Engineer: The target is a DUF1825 domain-containing protein: MSFFQSELVRGDIQEMIELQQFCFRSAMNFVLLNDERKLDYIDKLELLIEKQKLFHFRIKLSEDPEAKSVLESMKQGIVMLGATPDMTIEEMFDELLEKVVVMRQQLEAKG

The starting binder is a nanobody, numbered sequentially: DVQLVESGGGLVQPGGSLRLSCAASGDTSSIIVIGWYRQAPGKQRELVATISKDGSTDYADSVKGRFTISRDNAKNTVYLQMNSLRPEDTAVYYCNALLLDFGFLFGEYWGQGTLVTVSS

Co-folded model of the target and the binder:
């Protein structure tokens, strides 16, 4: 059984896809959201980033060739988004979580 | 976006063979895994076989030794060769593509399905 045939792995991926879809729709309509819905979006975005970070650790620890192929794609993707070659994926996720903290503070300050 | 179109389903006698095709079109560069799933009436959809971007394959225990997944990169097409078919292989077979964009955005696309009926 490959890494991606695991019920736990496929379940985690499906949860992340659902959060991604929610966050994308919320971001596209952000100006129209009331404060309660803006806060819900920020909460879901935080959850998504935390799940992606945890999933990355599971990929890193796997010895399955399929998971290793995906890990290489993940490493290459962050470089395409402007990361330096020595920035780790973990550092990128931590920076994204810091941005979520700032977003939450800005919403509460307007409040 | 990615579109997946399955073909090759049909009616076959037990012990027979079929080859399913999954043609992928659109922005396929982000696909990291293509898989075949099946869903029999009244049952949950189950994974049958996968093929990764680097060509690694894997199979559900129920089909090992009978089914073979393969890929023709020139045609952007993945195949499922199904041999020694049994009545319990009767199902709608779906192609699924798992995508990874920008190192962290997963996507998933499904085909419409192709019916395989194994009956005497």
């Amino acid at each position: 059984m490959s890494f991606f045939q695991s019920e736990l792995v496929r379940g985690d991926i499906q949860e992340m896809i659902e959060l991604q879809q929610f966050c994308f729709r919320s971001a596209m309509n952000f100006v129209l959201l009331n404060d309660e819905r803006k806060l819900d979006y920020i909460d879901k975005l935080e959850l998504l980033i935390e799940k992606q970070k945890l999933f990355h650790f599971r990929i890193k620890l796997s010895e399955d060739p399929e998971a290793k192929s995906v890990l290489e794609s993940m490493k290459q993707g962050i470089v395409m988004l402007g990361a330096t070659p020595d920035m780790t994926i973990e550092e990128m996720f931590d920076e994204l979580l810091e941005k979520v903290v700032v977003m939450r503070q800005q919403l509460e300050a307007k409040g | 976006d990615v579109q997946l179109v399955e073909s090759g389903g049909g009616l076959v006698q037990p012990g027979g063979s079929l080859r399913l095709s999954c043609a992928a079109s659109g922005d396929t560069s982000s696909i990291i895994v293509i898989g075949w799933y099946r869903q029999a009436p009244g049952k949950q959809r189950e994974l049958v076989a996968t093929i990764s971007k680097d060509g690694s394959t894997d199979y559900a225990d129920s089909v090992k030794g009978r089914f073979t997944i393969s890929r023709d990169n020139a045609k952007n097409t993945v195949y499922l060769q199904m041999n020694s078919l049994r009545p319990e292989d009767t199902a709608v077979y779906y192609c699924n593509a798992l995508l990874l964009d920008f190192g962290f955005l997963f996507g998933e696309y499904w085909g419409q399905g192709t019916l395989v009926t194994v009956s005497s």

Analyst: All structures and binding effects here are computed, not measured.

Engineer: Do the binder substitutions I to L at position 32 and G to A at position 107 leave the target bound more firmly?

Analyst: Yes, more firmly, as predicted, so both enter the working design. In CDR1, I32 has no steady contact, whereas L32 reaches the target's hydrophobic F4 and V70. Position 107 only grazes target I17 either way, so leucine is the likelier contributor.

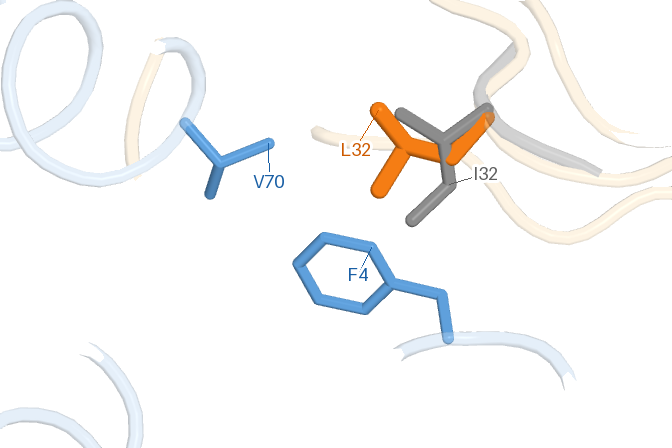
I to L at position 32 beside F4 and V70, with old side chains gray, new ones orange and target residues blue. Only one of the repeated predictions is pictured each time, with dashes for its possible hydrogen bonds; the text follows the consensus of the predictions, so the two can differ.

Engineer: Which way do F to M at position 106 and A to W at position 107 shift affinity?

Analyst: Sharply downward, in the prediction. No reliable pose emerges. In CDR3, F106 nestles among target F4, I13, M16, I17, F55 and M74. Flexible methionine may fill that pocket poorly, or tryptophan may crowd it.

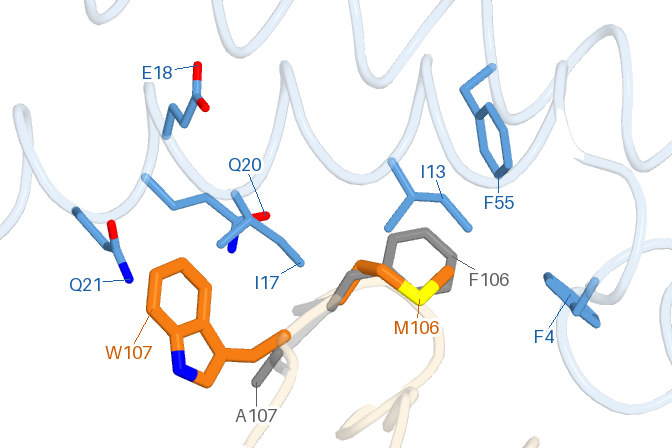
Substitutions at 106 and 107 near target I13, I17 and F55.

Engineer: Do L to Y at position 105 and F to I at position 106 make a stronger partner?

Analyst: No, a far weaker one is predicted, without a credible pose. L105 only brushes the target, so I suspect the loss of the F106 ring.

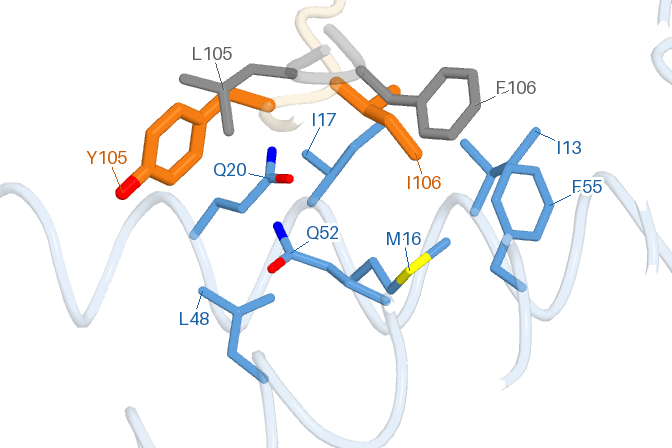
Substitutions at 105 and 106 near target M16, Q20 and F55.

Engineer: Do G to K at position 103 and F to L at position 104 improve recognition?

Analyst: No, predicted recognition worsens greatly, and the pose is unresolved. G103 hydrogen-bonds to target M74, backbone to backbone, and F104 covers M74, G77 and L81. Lysine's charge may suit this greasy helix badly.

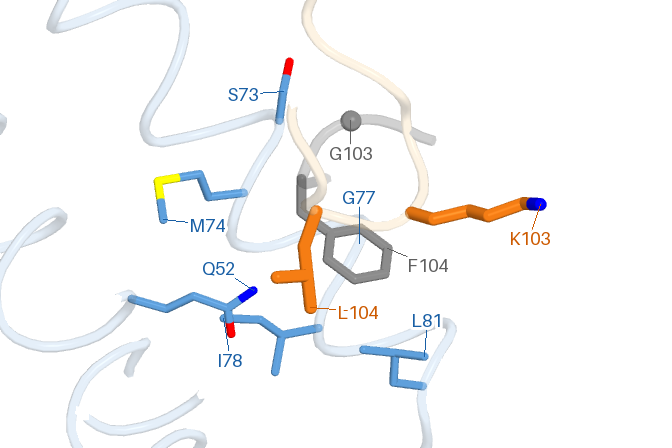
Substitutions at 103 and 104 near target M74, G77 and L81.

Engineer: Is binding lower or higher after G to L at position 103 and E to D at position 108?

Analyst: Neither in the model, so the working design stays. L103 trades the backbone bond for packing on target G77, I78 and L81. The shorter D108 loses the salt bridge to target R10. These effects may cancel.

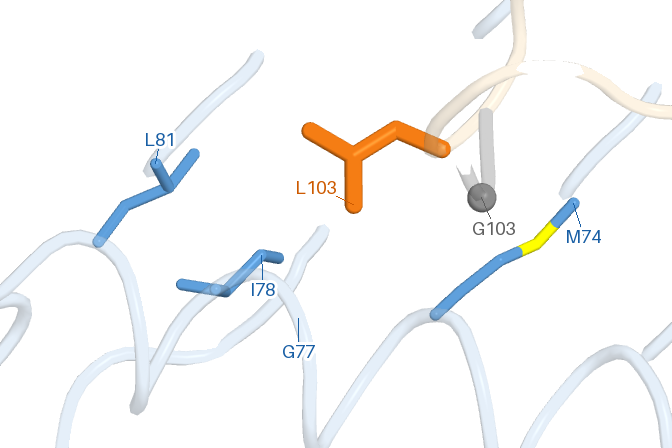
G to L at position 103 beside target G77, I78 and L81.

Engineer: Should I expect a boost from T to N at position 57 and E to L at position 108?

Analyst: No, expect a steep decline, with no dependable pose. T57 in CDR2 hardly meets target Q5. Leucine, unlike aspartate, removes the negative charge near target R10, which may be the problem.

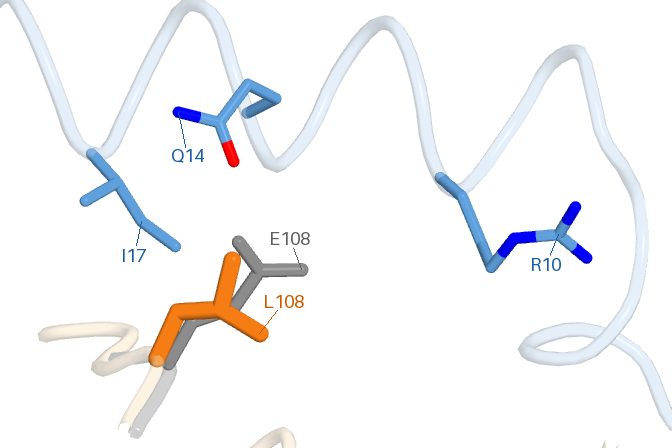
E to L at position 108 near target R10, Q14 and I17.

Engineer: Do G to L at position 103 and F to G at position 104 give a firmer hold?

Analyst: No, the modelled hold is about as firm, and neither is kept. The ring's packing disappears, but L103 now meets target M80 and bonds to the G77 backbone, perhaps compensating.

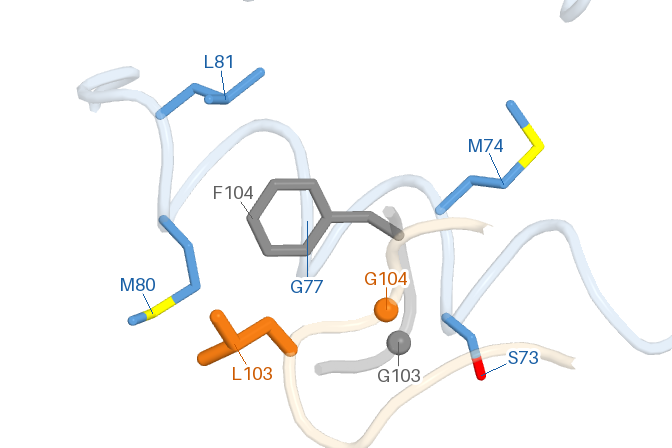
Substitutions at 103 and 104 near target G77, M80 and L81.

Engineer: Where does affinity go with S to T at position 52 and K to T at position 53?

Analyst: It likely drops. T52 touches target Q5 as serine does, but the binder's backbone hydrogen bonds from 53 and 54 to target E66 disappear. Two branched side chains may distort this turn.

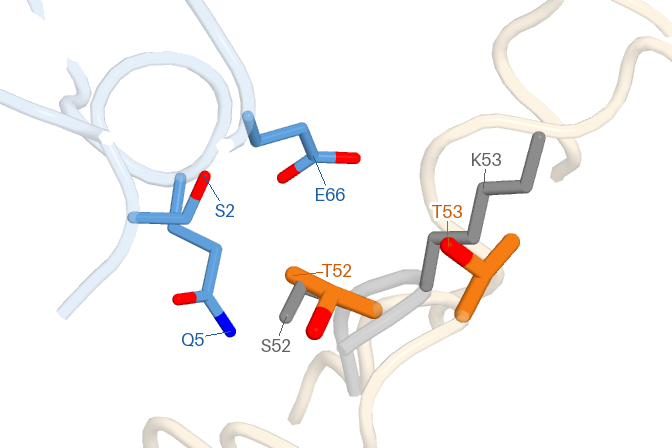
Substitutions at 52 and 53 near target Q5 and E66.

Engineer: Could you check whether L to I at position 32 and G to S at position 103 make a stronger partner?

Analyst: A weaker one is predicted. I32 keeps target F4 but misses V70, while S103 loses the M74 backbone bond with little packing in return.

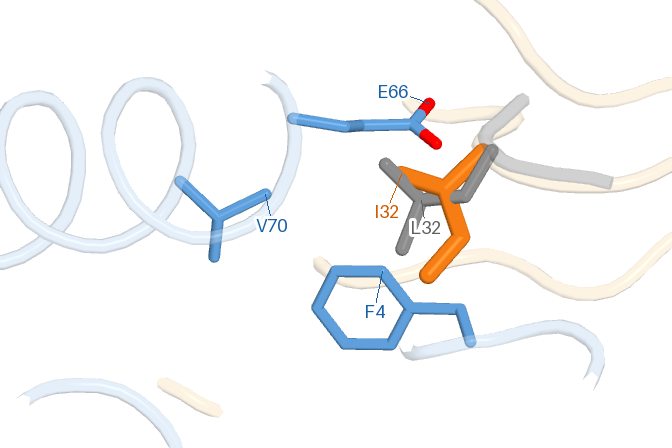
L to I at position 32 near target F4 and V70.

Engineer: Does recognition improve with D to G at position 54 and F to W at position 104?

Analyst: Yes, greatly in the prediction, and both join the working design. Glycine removes an acid lying near the target's acidic D64 and E66, yet keeps the backbone bond to E66. Binder S56 gains hydrogen bonds to target M1 and Q5. W104 retains only the L81 packing, so relieved repulsion is a plausible cause, though unproven.

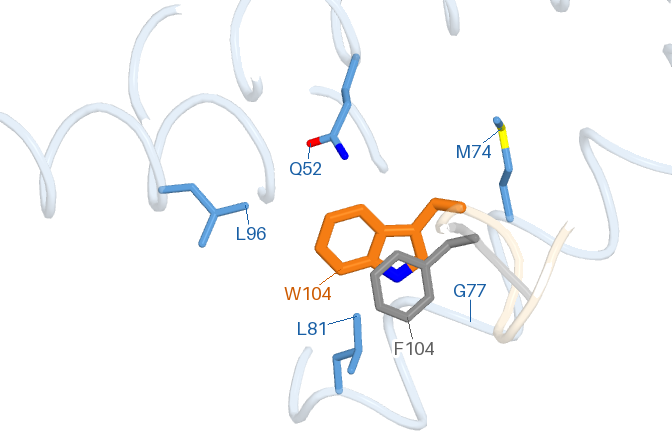
F to W at position 104 near target M74, G77 and L81.

Engineer: Is binding lower or higher after T to W at position 50 and S to A at position 56?

Analyst: Much lower, computationally, with no settled pose. T50 and S56 both hydrogen-bond to target Q5. Both hydroxyls go, and tryptophan may not fit.

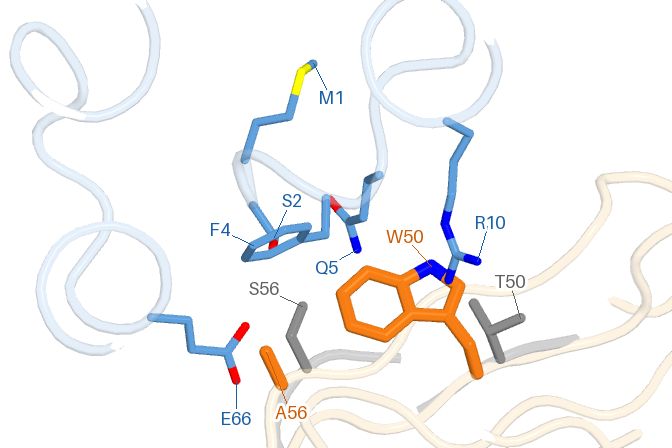
Substitutions at 50 and 56 near target M1, S2 and Q5.

Engineer: Should L to Q at position 100 and G to V at position 103 boost binding?

Analyst: No, expect essentially no change, so the working design stands. Q100 keeps target V70 and adds a hydrogen bond to S73, while V103 rests against M74 and G77. The added contacts don't explain the flat result.

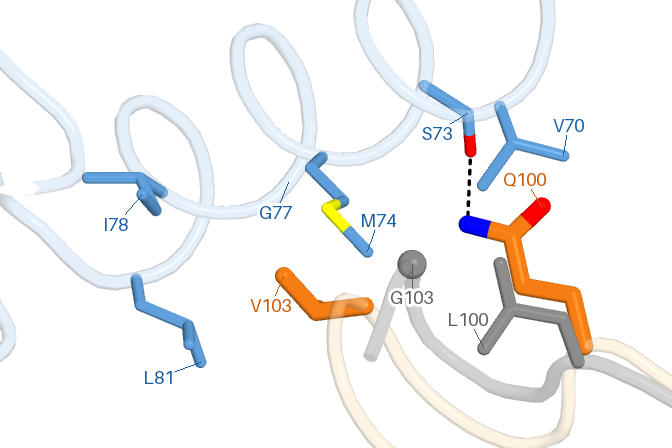
Substitutions at 100 and 103 near target V70, S73 and M74.

Engineer: Do T to I at position 57 and L to F at position 105 leave the target held more firmly?

Analyst: Yes, by prediction, and both are carried forward. Position 57 still only skims target Q5. L105 grazes target Q20, whereas F105 lies against M80 and L81, and binder F102 and W104 gain contacts too. Fuller coverage of this hydrophobic helix probably helps.

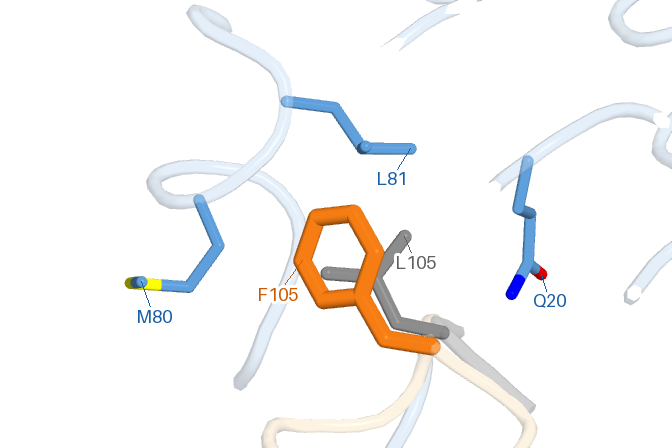
L to F at position 105 near target Q20, M80 and L81.

Engineer: Which way does affinity move with V to Y at position 33 and F to L at position 106?

Analyst: Likely downward. Y33 keeps target F4 and Q5 and adds a hydrogen bond to S2, but L106 no longer reaches F4 or F55. The binder's N96 and L98 also lose target R10.

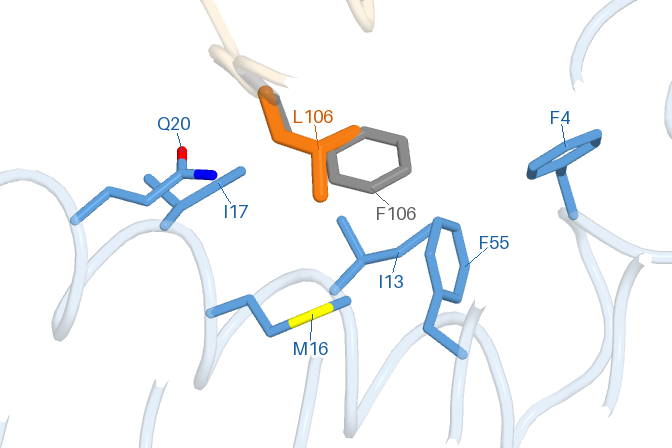
F to L at position 106 near target F4, I13 and F55.

Engineer: Do S to M at position 56 and F to L at position 106 make a stronger partner?

Analyst: No, a weaker one is expected. L106 again misses target F4 and F55. M56 touches target M1 and S2, but of serine's hydrogen bonds only the backbone one to Q5 survives.

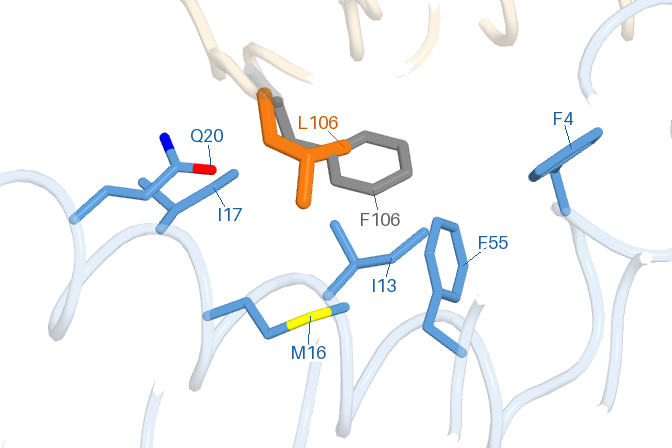
F to L at position 106 near target M16, I17 and F55.

Engineer: Do L to I at position 32 and S to K at position 52 improve recognition?

Analyst: No, modelled recognition worsens. I32 again misses target V70. K52 swaps serine's hydrogen bond to target E66 for one to S2, and neighbouring contacts rearrange, suggesting a poor fit for the long side chain.

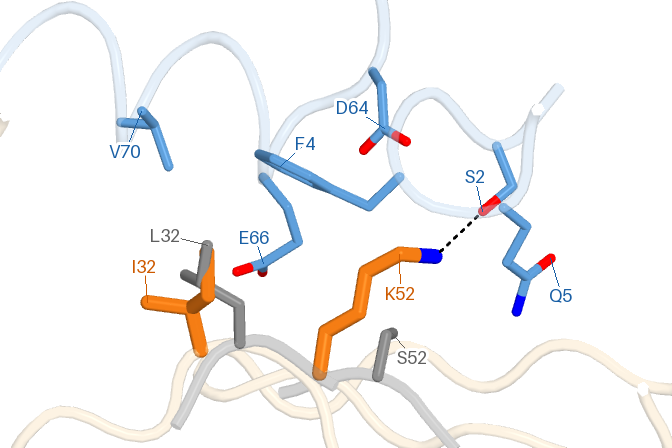
Substitutions at 32 and 52 near target S2, E66 and V70.

Engineer: Which design is best overall?

Analyst: The working design from round 13, carrying L32, G54, I57, W104, F105 and A107, has a confident pose and is predicted to bind far better than the start: DVQLVESGGGLVQPGGSLRLSCAASGDTSSILVIGWYRQAPGKQRELVATISKGGSIDYADSVKGRFTISRDNAKNTVYLQMNSLRPEDTAVYYCNALLLDFGWFFAEYWGQGTLVTVSS

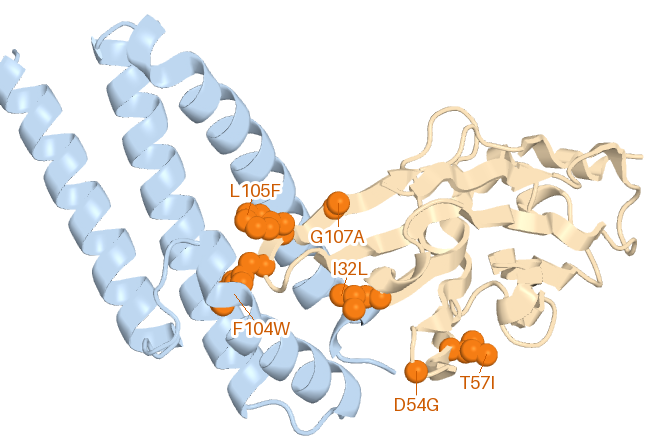
The final complex, target pale blue and binder pale orange, with side chains that differ from the start as orange spheres.

Engineer: What does this target want from a binder?

Analyst: The predictions favor aromatic CDR3 residues on its hydrophobic helices. Binder F106 sits among target F4, I13, M16, I17 and F55, and every variant replacing it fares worse. W104 spans target M74, G77, L81, I89, M92 and F93, with F105 on M80 and L81. In CDR1, leucine at 32 bridges target F4 and V70.

At the polar edge, they favor small hydroxyl residues at binder positions 50, 52 and 56, bonding to the target's N-terminus, Q5 and E66, along with glycine at 54 and an acid at 108 facing target R10.

They suggest avoiding negative charge near target D64 and E66, bulk at binder positions 50, 52 and 56, and possibly lysine at 103. Because substitutions come in pairs, each single-position preference remains an inference.